# Side-chain changes in an antibody Fv modelled against Sulfolobales thioredoxin

The target, thioredoxin from Sulfolobales: MKAKKLILVTSESHPSHKAFLKVTEDLSKELNIEKEIKIEDYSFLTDYGEKDDFGMPFLPQLLIQTEDGKIIPVLTQMPFNQKLQPDPEKGKEEALNKIKNIT

The starting Fv, numbered sequentially along each chain: VH: QVQLQQSGPRLVRPSQTLSLTCAISGDSINSVNVAWSWIRQSPSRGLEWLGRTIVGLGPSNDYAVSVKSRITVNPDTSRNQFTLQLNSVTPEDTALYYCARAFLPEGHRGRMFDYWGQGTLVTVSS VL: QSALTQPASVSGSPGQSITISCTGTSSDDEGFKYVSWYQQHPDKAPKVLLYEDSTLASGVSSRFSGSKSGNTASLTISGLQAEDQADYHCSSRASKRQRVFGGGTKLTVL

Backbone model:
């Protein structure tokens, strides 16, 4: 089953926002698929997103929509490098591995 | 300094209701990012999460599947305490009962049980 | 859905490192998440060491560390000390609003 579309739900004020944007843009180019950016769409995350340990939605999250219409989270936490800064290259690798394993 | 002080009877007869109270000091039962929980411990089953109540933001009660037909966890905001009621007890409910605060730190997605009561050994026997 | 598997006992000598495993059996995407670890000395309540798989709780020694890969989480204690002799419990989300503990591991320091 192929990925059809990337969906990023995020907030411009979140410290990881820029790193999630970079992962989303880089994956959209590498996979040659559309991307959609949703700002603070908690209703969408309630329906399709990963939840915290109390069952509440959180952002940012990167999800995919498959050709059969399933919507699945593929990156929900940005990894950090040795300098304790966001690492979008590692985040892209983690998301890509998750996407490959869904098929 | 958060402290959880437990009270309640230590002996309960089969078919009766086990009732325990957990009094909170150094924190409010209405605090955000916390859940007020009951956990029991026995030699045969180890630690067993029983349920929780969330009072502050996003109020809810959630109970372990194994006991959900018999359990109630009630907050009492006026007394800053919460209770466990477990109905229709059998000797298999004999355990050391703990109350605990589950805390979800800001910026994190996983919780921890960071404060525990002193424990109450409840024996269910005729 | 269900019990976390821990070894019943582990042992080590002072100064060594030991690792305690915690294995989930979830085929459910919502299970075996947000692992936390607790130390329990005899006749005392458990004390949190780690949460969110690898995050050290406030005031806990950095000799304790955690990791998680696939369905297995690990607690590692480096520089083992006599005071580390205790029971160790893991816990995780079992499903959307359910929590589960492991059976516990008795650590003996020889």
């Amino acid at each position: 089953m192929k990925a059809k579309k990337l969906i990023l739900v995020t907030s411009e004020s979140h410290p990881s926002h820029k790193a999630f944007l970079k992962v989303t843009e880089d994956l959209s180019k590498e996979l040659n698929i559309e991307k959609e950016i949703k700002i603070e769409d908690y209703s969408f995350l309630t329906d399709y997103g990963e939840k915290d340990d109390f069952g509440m939605p959180f952002l940012p999250q990167l999800l995919i929509q498959t050709e059969d219409g399933k919507i699945i989270p593929v990156l929900t936490q940005m990894p950090f490098n040795q300098k304790l800064q966001p690492d979008p290259e590692k985040g892209k690798e983690e998301a890509l591995n998750k996407i490959k394993n869904i098929t | 300094q958060v402290q959880l002080q437990q009270s309640g009877p230590r002996l309960v007869r089969p078919s009766q209701t086990l009732s325990l109270t957990c009094a909170i000091s150094g924190d409010s039962i209405n605090s955000v990012n916390v859940a007020w929980s009951w956990i029991r411990q026995s030699p045969s089953r180890g630690l067993e999460w029983l349920g929780r109540t969330i009072v502050g933001l996003g109020p809810s009660n959630d109970y372990a599947v194994s006991v959900k037909s018999r359990i109630t966890v009630n907050p009492d905001t006026s007394r800053n305490q919460f209770t466990l009621q477990l109905n229709s007890v059998t000797p298999e409910d004999t355990a050391l009962y703990y109350c605990a605060r589950a805390f979800l730190p800001e910026g994190h997605r996983g919780r921890m049980f960071d404060y525990w009561g002193q424990g109450t050994l409840v024996t269910v026997s005729s | 859905q269900s019990a976390l598997t821990q070894p019943a006992s582990v042992s080590g000598s002072p100064g060594q490192s030991i690792t305690i495993s915690c294995t989930g059996t979830s085929s459910d995407d919502e299970g075996f998440k947000y692992v936390s670890w607790y130390q329990q000395h005899p006749d005392k309540a458990p004390k949190v060491l780690l949460y969110e798989d690898s995050t050290l709780a406030s005031g806990v020694s950095s000799r304790f560390s955690g990791s998680k890969s696939g369905n297995t989480a690990s607690l590692t204690i480096s520089g083992l000390q006599a005071e580390d002799q205790a029971d160790y419990h893991c816990s995780s989300r079992a499903s959307k609003r359910q929590r589960v503990f492991g059976g516990g591991t008795k650590l003996t320091v020889l």

However plausible they seem, all structures and binding effects described here were computed, and none was measured.

## Heavy R52M and light K33H

The first variant combined heavy R52M with light K33H. Heavy Arg52 had only grazed target Asp53 and Phe54, while light Lys33 formed a salt bridge with target Glu50.

For this variant, predicted binding was far worse than for the starting design, which remained the incumbent. No reliable bound structure emerged. Removing positive charges beside an acidic target loop may have been costly, but the effects of the two changes could not be separated.

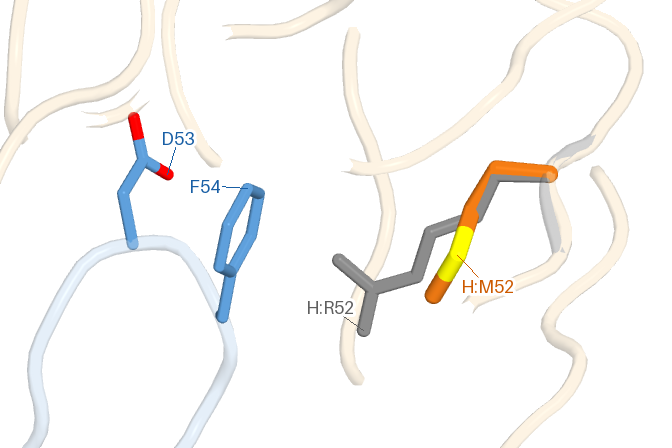
Heavy R52M is overlaid on the earlier design's pose near target Asp53 and Phe54, with the old side chain gray, the new one orange and target residues blue. These views use one predicted model apiece and draw its polar contacts as dashes; a bond that most other predictions lack is treated as absent in the text.

## Heavy A35V/G110P

In heavy A35V/G110P, valine replaced an alanine that rested against target Phe54, and proline replaced a glycine in faint contact with target Asp53.

Modelled binding trailed that of the incumbent by a wide margin, and the variant could not be placed on the target with confidence. Valine may have crowded the aromatic ring, or proline may have restricted the backbone of CDR-H3.

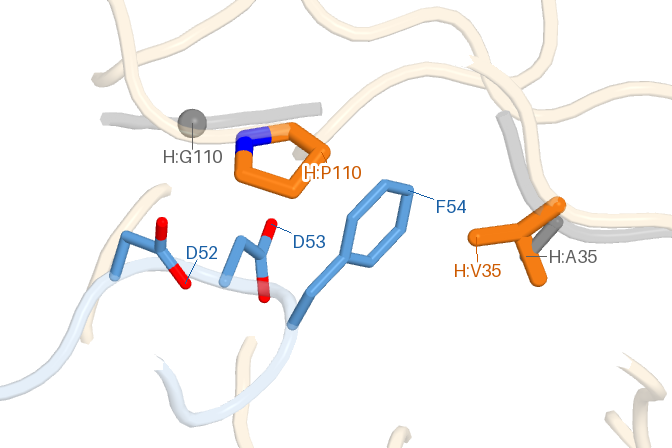
Heavy A35V/G110P is superimposed on the earlier pose beside target Asp52, Asp53 and Phe54.

## Heavy I54L/R111T

Heavy I54L/R111T altered two residues that lay against target Phe54. Heavy Arg111 also met target Asp53 through packing, a salt bridge and a hydrogen bond from its own backbone.

Here the changes raised predicted binding greatly, and the variant became the incumbent. Heavy Leu54 still touched target Phe54. Heavy Thr111 kept the packing and the backbone bond, exchanging the salt bridge for a side-chain hydrogen bond to target Asp53. Heavy Arg52 gained a hydrogen bond to the backbone of that aspartate. A compact threonine may have let the target loop settle more closely, although the leucine could also have contributed.

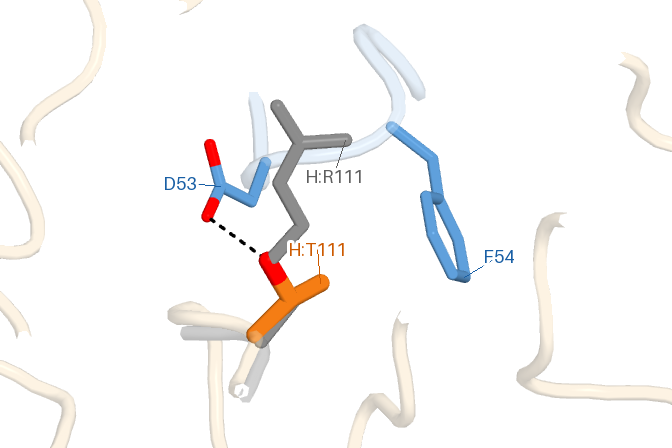
Heavy R111T is shown with target Asp53 and Phe54.

## Heavy R52V/R109L

Heavy R52V/R109L replaced two arginines with aliphatic residues. Heavy Arg52 had hydrogen-bonded to the target backbone at Asp53 and Phe54 and leaned on the latter residue. Heavy Arg109 had lain against target Asp52 and Phe58, with hydrogen bonds to the target backbone at Asp53 and Thr76.

For this variant, the computed interface was far weaker, and the incumbent stood. With no dependable pose, the cause was uncertain, but valine could not have supplied the side-chain hydrogen bonds of heavy Arg52.

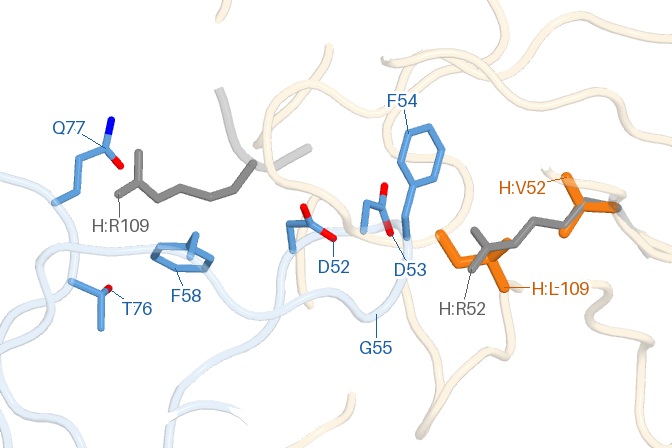
Heavy R52V/R109L is laid onto the earlier pose among target Asp52, Asp53, Phe54, Gly55, Phe58, Thr76 and Gln77.

## Heavy T111I and light Y34E

Heavy T111I replaced the threonine that hydrogen-bonded to target Asp53. Light Y34E replaced a tyrosine that bonded to the backbone of target Lys51 and covered target Asp52 and Asp53.

Predicted binding fell short of the incumbent's. Heavy Ile111 still packed against target Asp53 and Phe54 but lacked the hydrogen bonds, and light Glu34 found no lasting partner. New contacts with target Asp53, a salt bridge from heavy Arg52 and packing by light Arg93, did not compensate. Lost hydrogen bonds and an added carboxylate near the acidic loop were both plausible causes.

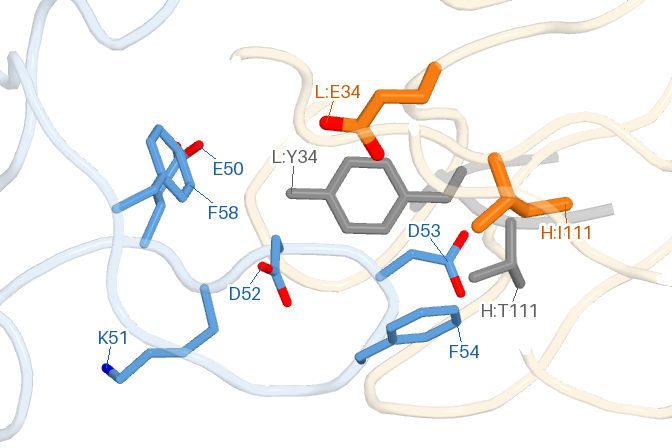
Heavy T111I and light Y34E appear with target Glu50, Lys51, Asp52, Asp53, Phe54 and Phe58.

## Heavy A35E/L57F

Heavy A35E/L57F enlarged two neighbours of target Phe54. Heavy Ala35 had sat against it, whereas heavy Leu57 had only brushed it and target Met56.

Here the pair lowered predicted binding sharply and yielded no trustworthy complex. A charge buried beside the target's ring would probably have been unfavorable, as might extra bulk at either position.

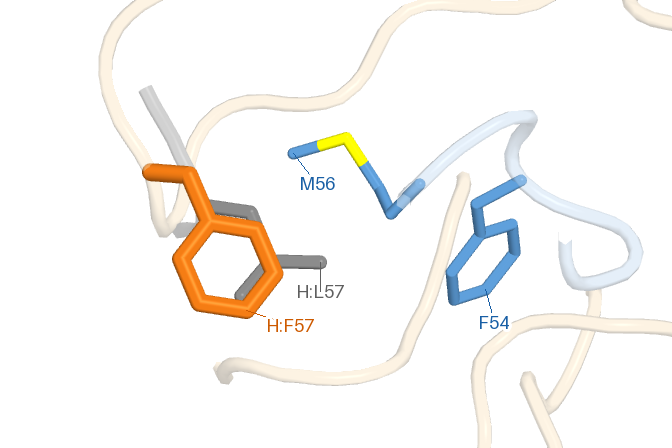
Heavy L57F is overlaid on the earlier pose near target Phe54 and Met56.

## Heavy V34Y and light R99N

Heavy V34Y changed a valine at the fringe of target Phe54, and light R99N changed an arginine salt-bridged to target Asp53.

This variant was predicted to bind far worse than the incumbent, and its placement remained unresolved. Neutral asparagine could not reproduce the ion pair, a likely cost, though the larger tyrosine may also have interfered.

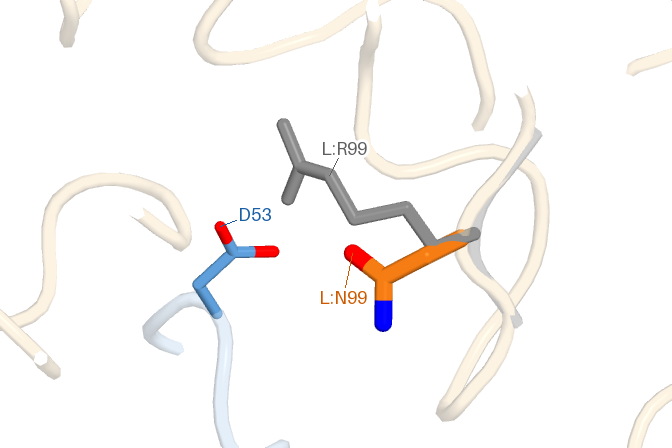
Light R99N is superimposed on the earlier pose beside target Asp53.

## Heavy L104I and light R93L

Heavy L104I was paired with light R93L. Heavy Leu104 had contacted target Asp52 and Phe54, and light Arg93 had hydrogen-bonded to the target backbone at Lys51 and Asp52.

Computed binding resembled that of the incumbent, which was retained. Heavy Ile104 preserved the leucine's contacts, while light Leu93 lost the hydrogen bonds and settled against target Asp53. Packing may have replaced the polar contacts adequately, or the two changes may have offset each other.

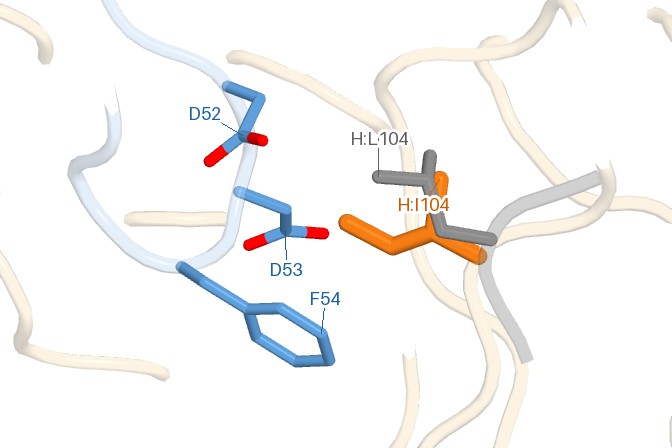
Heavy L104I is shown with target Asp52, Asp53 and Phe54.

## Light Y34L

Light Y34L alone replaced the tyrosine that lay across target Asp52 and Asp53 and hydrogen-bonded to the backbone of target Lys51.

Here the change lowered predicted binding and was not kept. Light Leu34 made only glancing contact with target Asp53, and a new salt bridge from light Arg93 to that aspartate did not restore the balance. The position apparently benefited from tyrosine's flat ring, its hydroxyl or both.

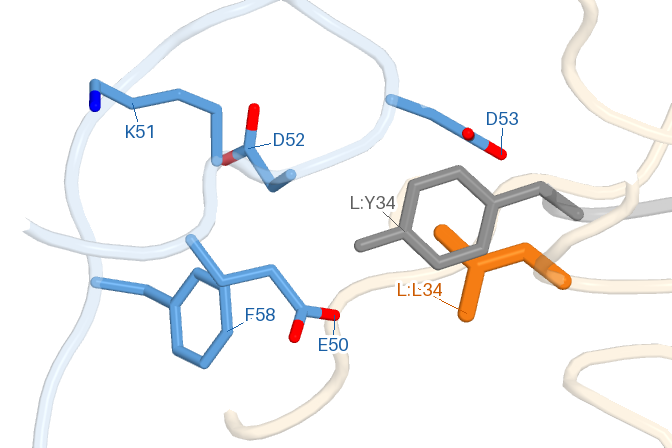
Light Y34L appears beside target Glu50, Lys51, Asp52, Asp53 and Phe58.

## Heavy R109F

Heavy R109F put an aromatic ring in place of the arginine that rested on target Asp52 and Phe58 and hydrogen-bonded to the backbone of target Thr76.

For the R109F variant, the modelled interface bound better, making it the new incumbent. Heavy Phe109 kept the packing and a backbone-to-backbone hydrogen bond with target Asp53, and also reached target Gln77. The bond to target Thr76 disappeared, as did the contact of heavy Leu104 with target Asp52. This site probably rewarded a broad, rigid packing surface more than a positive charge.

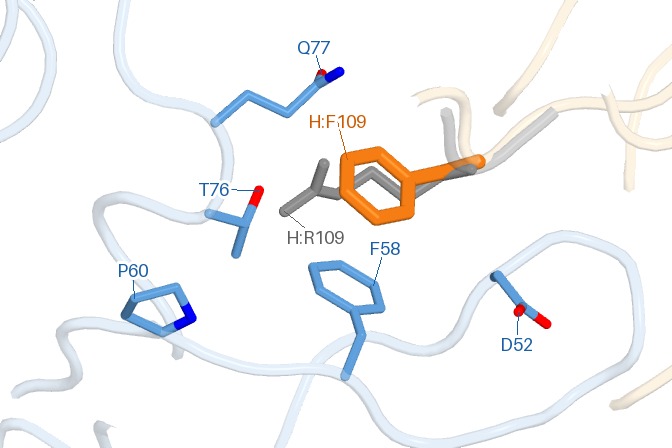
Heavy R109F is shown among target Asp52, Phe58, Pro60, Thr76 and Gln77.

## Light D29M/Y34N

Light D29M/Y34N changed an aspartate that skimmed target Glu50 and Ile72, along with the tyrosine that bonded to the backbone of target Lys51 and packed along target Lys51 to Asp53.

Expected binding lagged far behind the incumbent's, with no convincing bound arrangement. Asparagine was probably too short to stand in for tyrosine, while the methionine's share remained unknown.

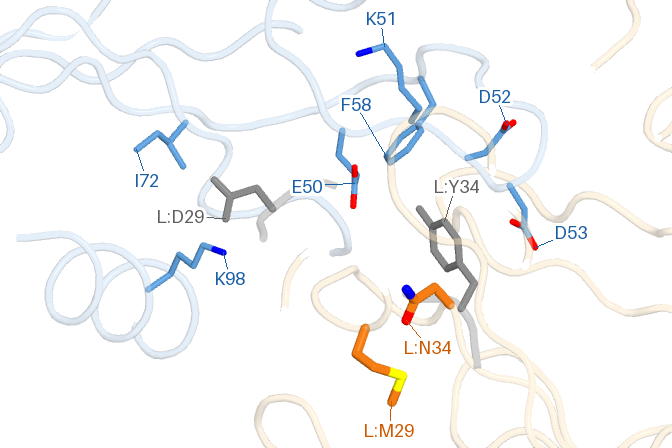
Light D29M/Y34N is laid onto the earlier pose with target Glu50, Lys51, Asp52, Asp53, Phe58, Ile72 and Lys98.

## Heavy V34W and light Y34E

Heavy V34W enlarged the valine that lightly touched target Phe54, while light Y34E again replaced the tyrosine spanning target Lys51 to Asp53.

Here the changes lowered computed binding steeply, and no pose could be assigned reliably. Glutamate may have been repelled by the acidic loop. The loss exceeded that of the earlier light Y34E variant, suggesting a further cost from tryptophan, although the backgrounds differed.

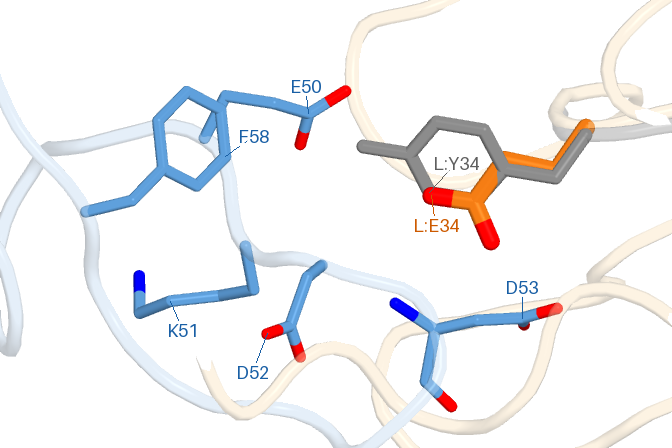
Light Y34E is overlaid on the earlier pose near target Glu50, Lys51, Asp52, Asp53 and Phe58.

## Heavy L104W and light R93G

Heavy L104W replaced a leucine lying against target Phe54. Light R93G removed a side chain that paired with target Glu50 and hydrogen-bonded to the backbone of target Lys51.

For this variant, binding was predicted to be far worse, and the geometry of the complex was uncertain. Since isoleucine and leucine had been tolerated at these positions, crowding by tryptophan or a gap left by glycine seemed likelier than charge loss alone.

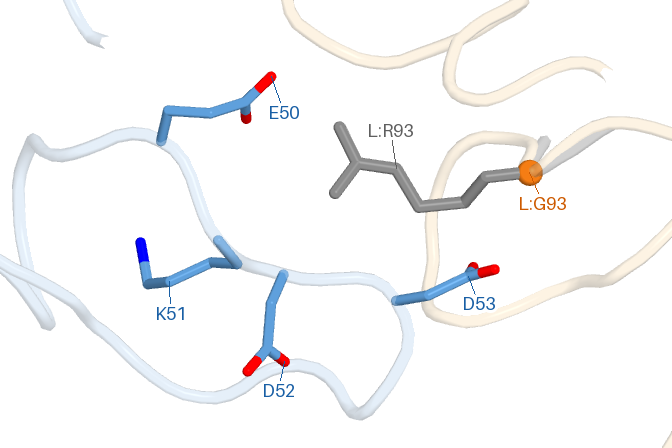
Light R93G is superimposed on the earlier pose beside target Glu50, Lys51, Asp52 and Asp53.

## Heavy T111A and light K96V

Heavy T111A shortened the threonine that hydrogen-bonded to target Asp53 and touched target Phe54. Light K96V replaced a lysine with no persistent target contact.

Predicted binding surpassed that of the incumbent, and both changes were carried forward. Heavy Ala111 retained the packing and the backbone hydrogen bond, so the hydroxyl appeared dispensable. Light Val96 met target Lys51, while heavy Ala102 and Leu104 regained contact with target Phe54 and Asp52, respectively. The gain may have come from a closer fit of CDR-H3, from replacing a like charge near target Lys51 with nonpolar surface, or from both.

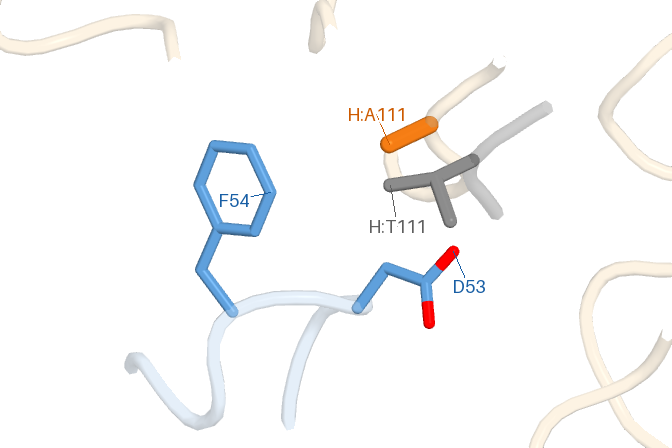
Heavy T111A is shown with target Asp53 and Phe54.

## Heavy L104Y and light D29I

Heavy L104Y changed the leucine adjoining target Asp52 and Phe54. Light D29I changed an aspartate that, in this incumbent, formed a salt bridge with Lys98 on a target helix.

Here the pair greatly reduced modelled binding. Heavy Tyr104 lay against target Asp53 and Phe54, and light Ile29 against target Pro73 and Val74. The new packing apparently failed to repay the lost salt bridge, a disturbance caused by the larger ring, or both.

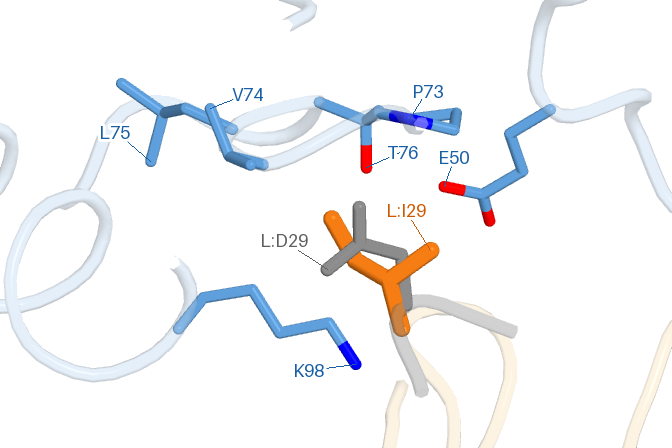
Light D29I is shown with the old binder laid onto the new pose, near target Glu50, Pro73, Val74, Leu75, Thr76 and Lys98.

## Heavy A35W

Heavy A35W alone exchanged the methyl group touching target Phe54 for a bulky indole side chain.

For the A35W variant, the predicted interface was far weaker than the incumbent's. Heavy Trp35 still contacted target Phe54, but heavy Arg52, Leu57 and Ala102 all lost their packing against it. Tryptophan most likely occupied space that the target's ring needed, consistent with the earlier variants carrying valine or glutamate here.

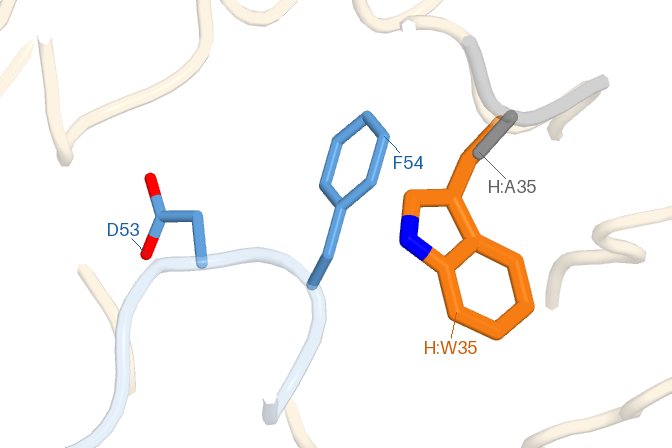
Heavy A35W appears beside target Asp53 and Phe54.

## Heavy R52Y/G110N

Heavy R52Y/G110N replaced the arginine that bonded to the backbone of target Asp53 and flanked target Phe54, together with the glycine that just reached target Asp53.

Computed binding fell far below the incumbent's. Heavy Asn110 hydrogen-bonded to target Asp53, but heavy Tyr52 scarcely met the loop. Light Arg93 gained a salt bridge to target Asp53, and light Arg97 packed against target Phe54 as heavy Leu57 lost that contact. Light Tyr34 lost its bond to target Lys51 and its packing against target Asp52. These shifts across both chains suggested a less favorable seating of the loop.

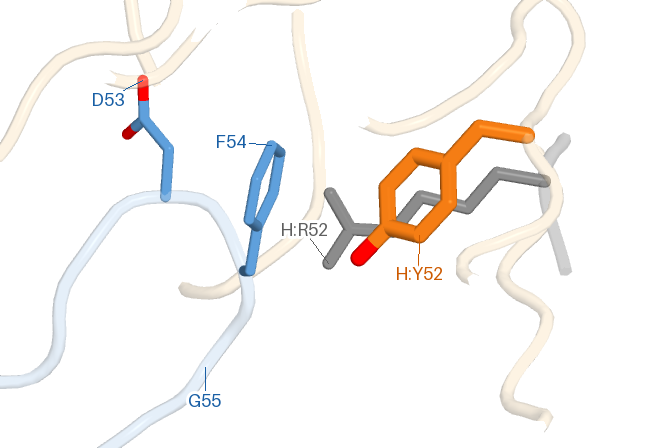
Heavy R52Y is shown with target Asp53, Phe54 and Gly55.

## Heavy I54L/R109F/R111A and light K96V

The best design overall carried heavy I54L/R109F/R111A and light K96V. Its interface was modelled with confidence, and it was predicted to bind far better than the starting Fv.

Its sequence: VH: QVQLQQSGPRLVRPSQTLSLTCAISGDSINSVNVAWSWIRQSPSRGLEWLGRTLVGLGPSNDYAVSVKSRITVNPDTSRNQFTLQLNSVTPEDTALYYCARAFLPEGHFGAMFDYWGQGTLVTVSS VL: QSALTQPASVSGSPGQSITISCTGTSSDDEGFKYVSWYQQHPDKAPKVLLYEDSTLASGVSSRFSGSKSGNTASLTISGLQAEDQADYHCSSRASVRQRVFGGGTKLTVL

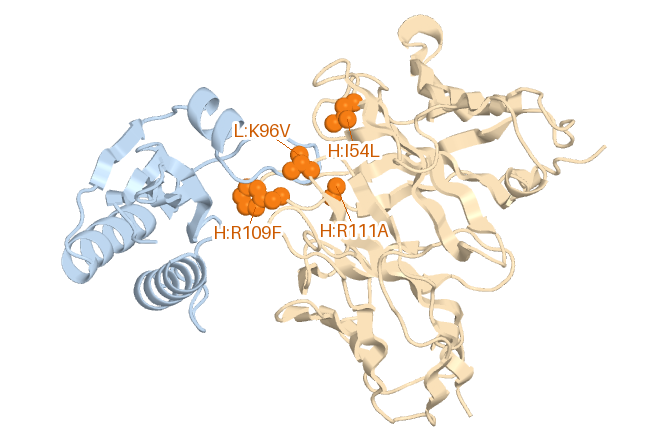
The whole final complex is shown with the target pale blue, the binder pale orange and the side chains that differ from the start as orange spheres.

## What the predictions favored

The predictions favored a binder fitted closely around the target loop from Glu50 to Phe58. Target Phe54 was enclosed by heavy Ala35, Arg52, Leu54, Leu57, Ala102, Leu104 and Ala111. The preferred pocket had alanine at heavy 35, a small residue at heavy 111, leucine or isoleucine at heavy 104, and arginine at heavy 52 to bond with the target backbone. Heavy 109 suited phenylalanine, packed against target Asp52, Phe58 and Gln77.

The light chain supplied most of the charge pairing. Light Lys33 and Arg93 met target Glu50, light Arg99 met target Asp53, and light Asp29 met target Lys98, although leucine was tolerated at light 93. Tyrosine was preferred at light 34 for its packing and hydrogen bonding, and valine at light 96 fitted beside target Lys51.

The evidence was most direct at heavy 35, heavy 109 and light 34, where changes were made singly, and elsewhere rested on paired changes or modelled contacts. On that basis, the predictions argued against crowding the pocket for target Phe54, placing carboxylates beside the acidic loop, or giving up light Tyr34, heavy Arg52 or light Arg99.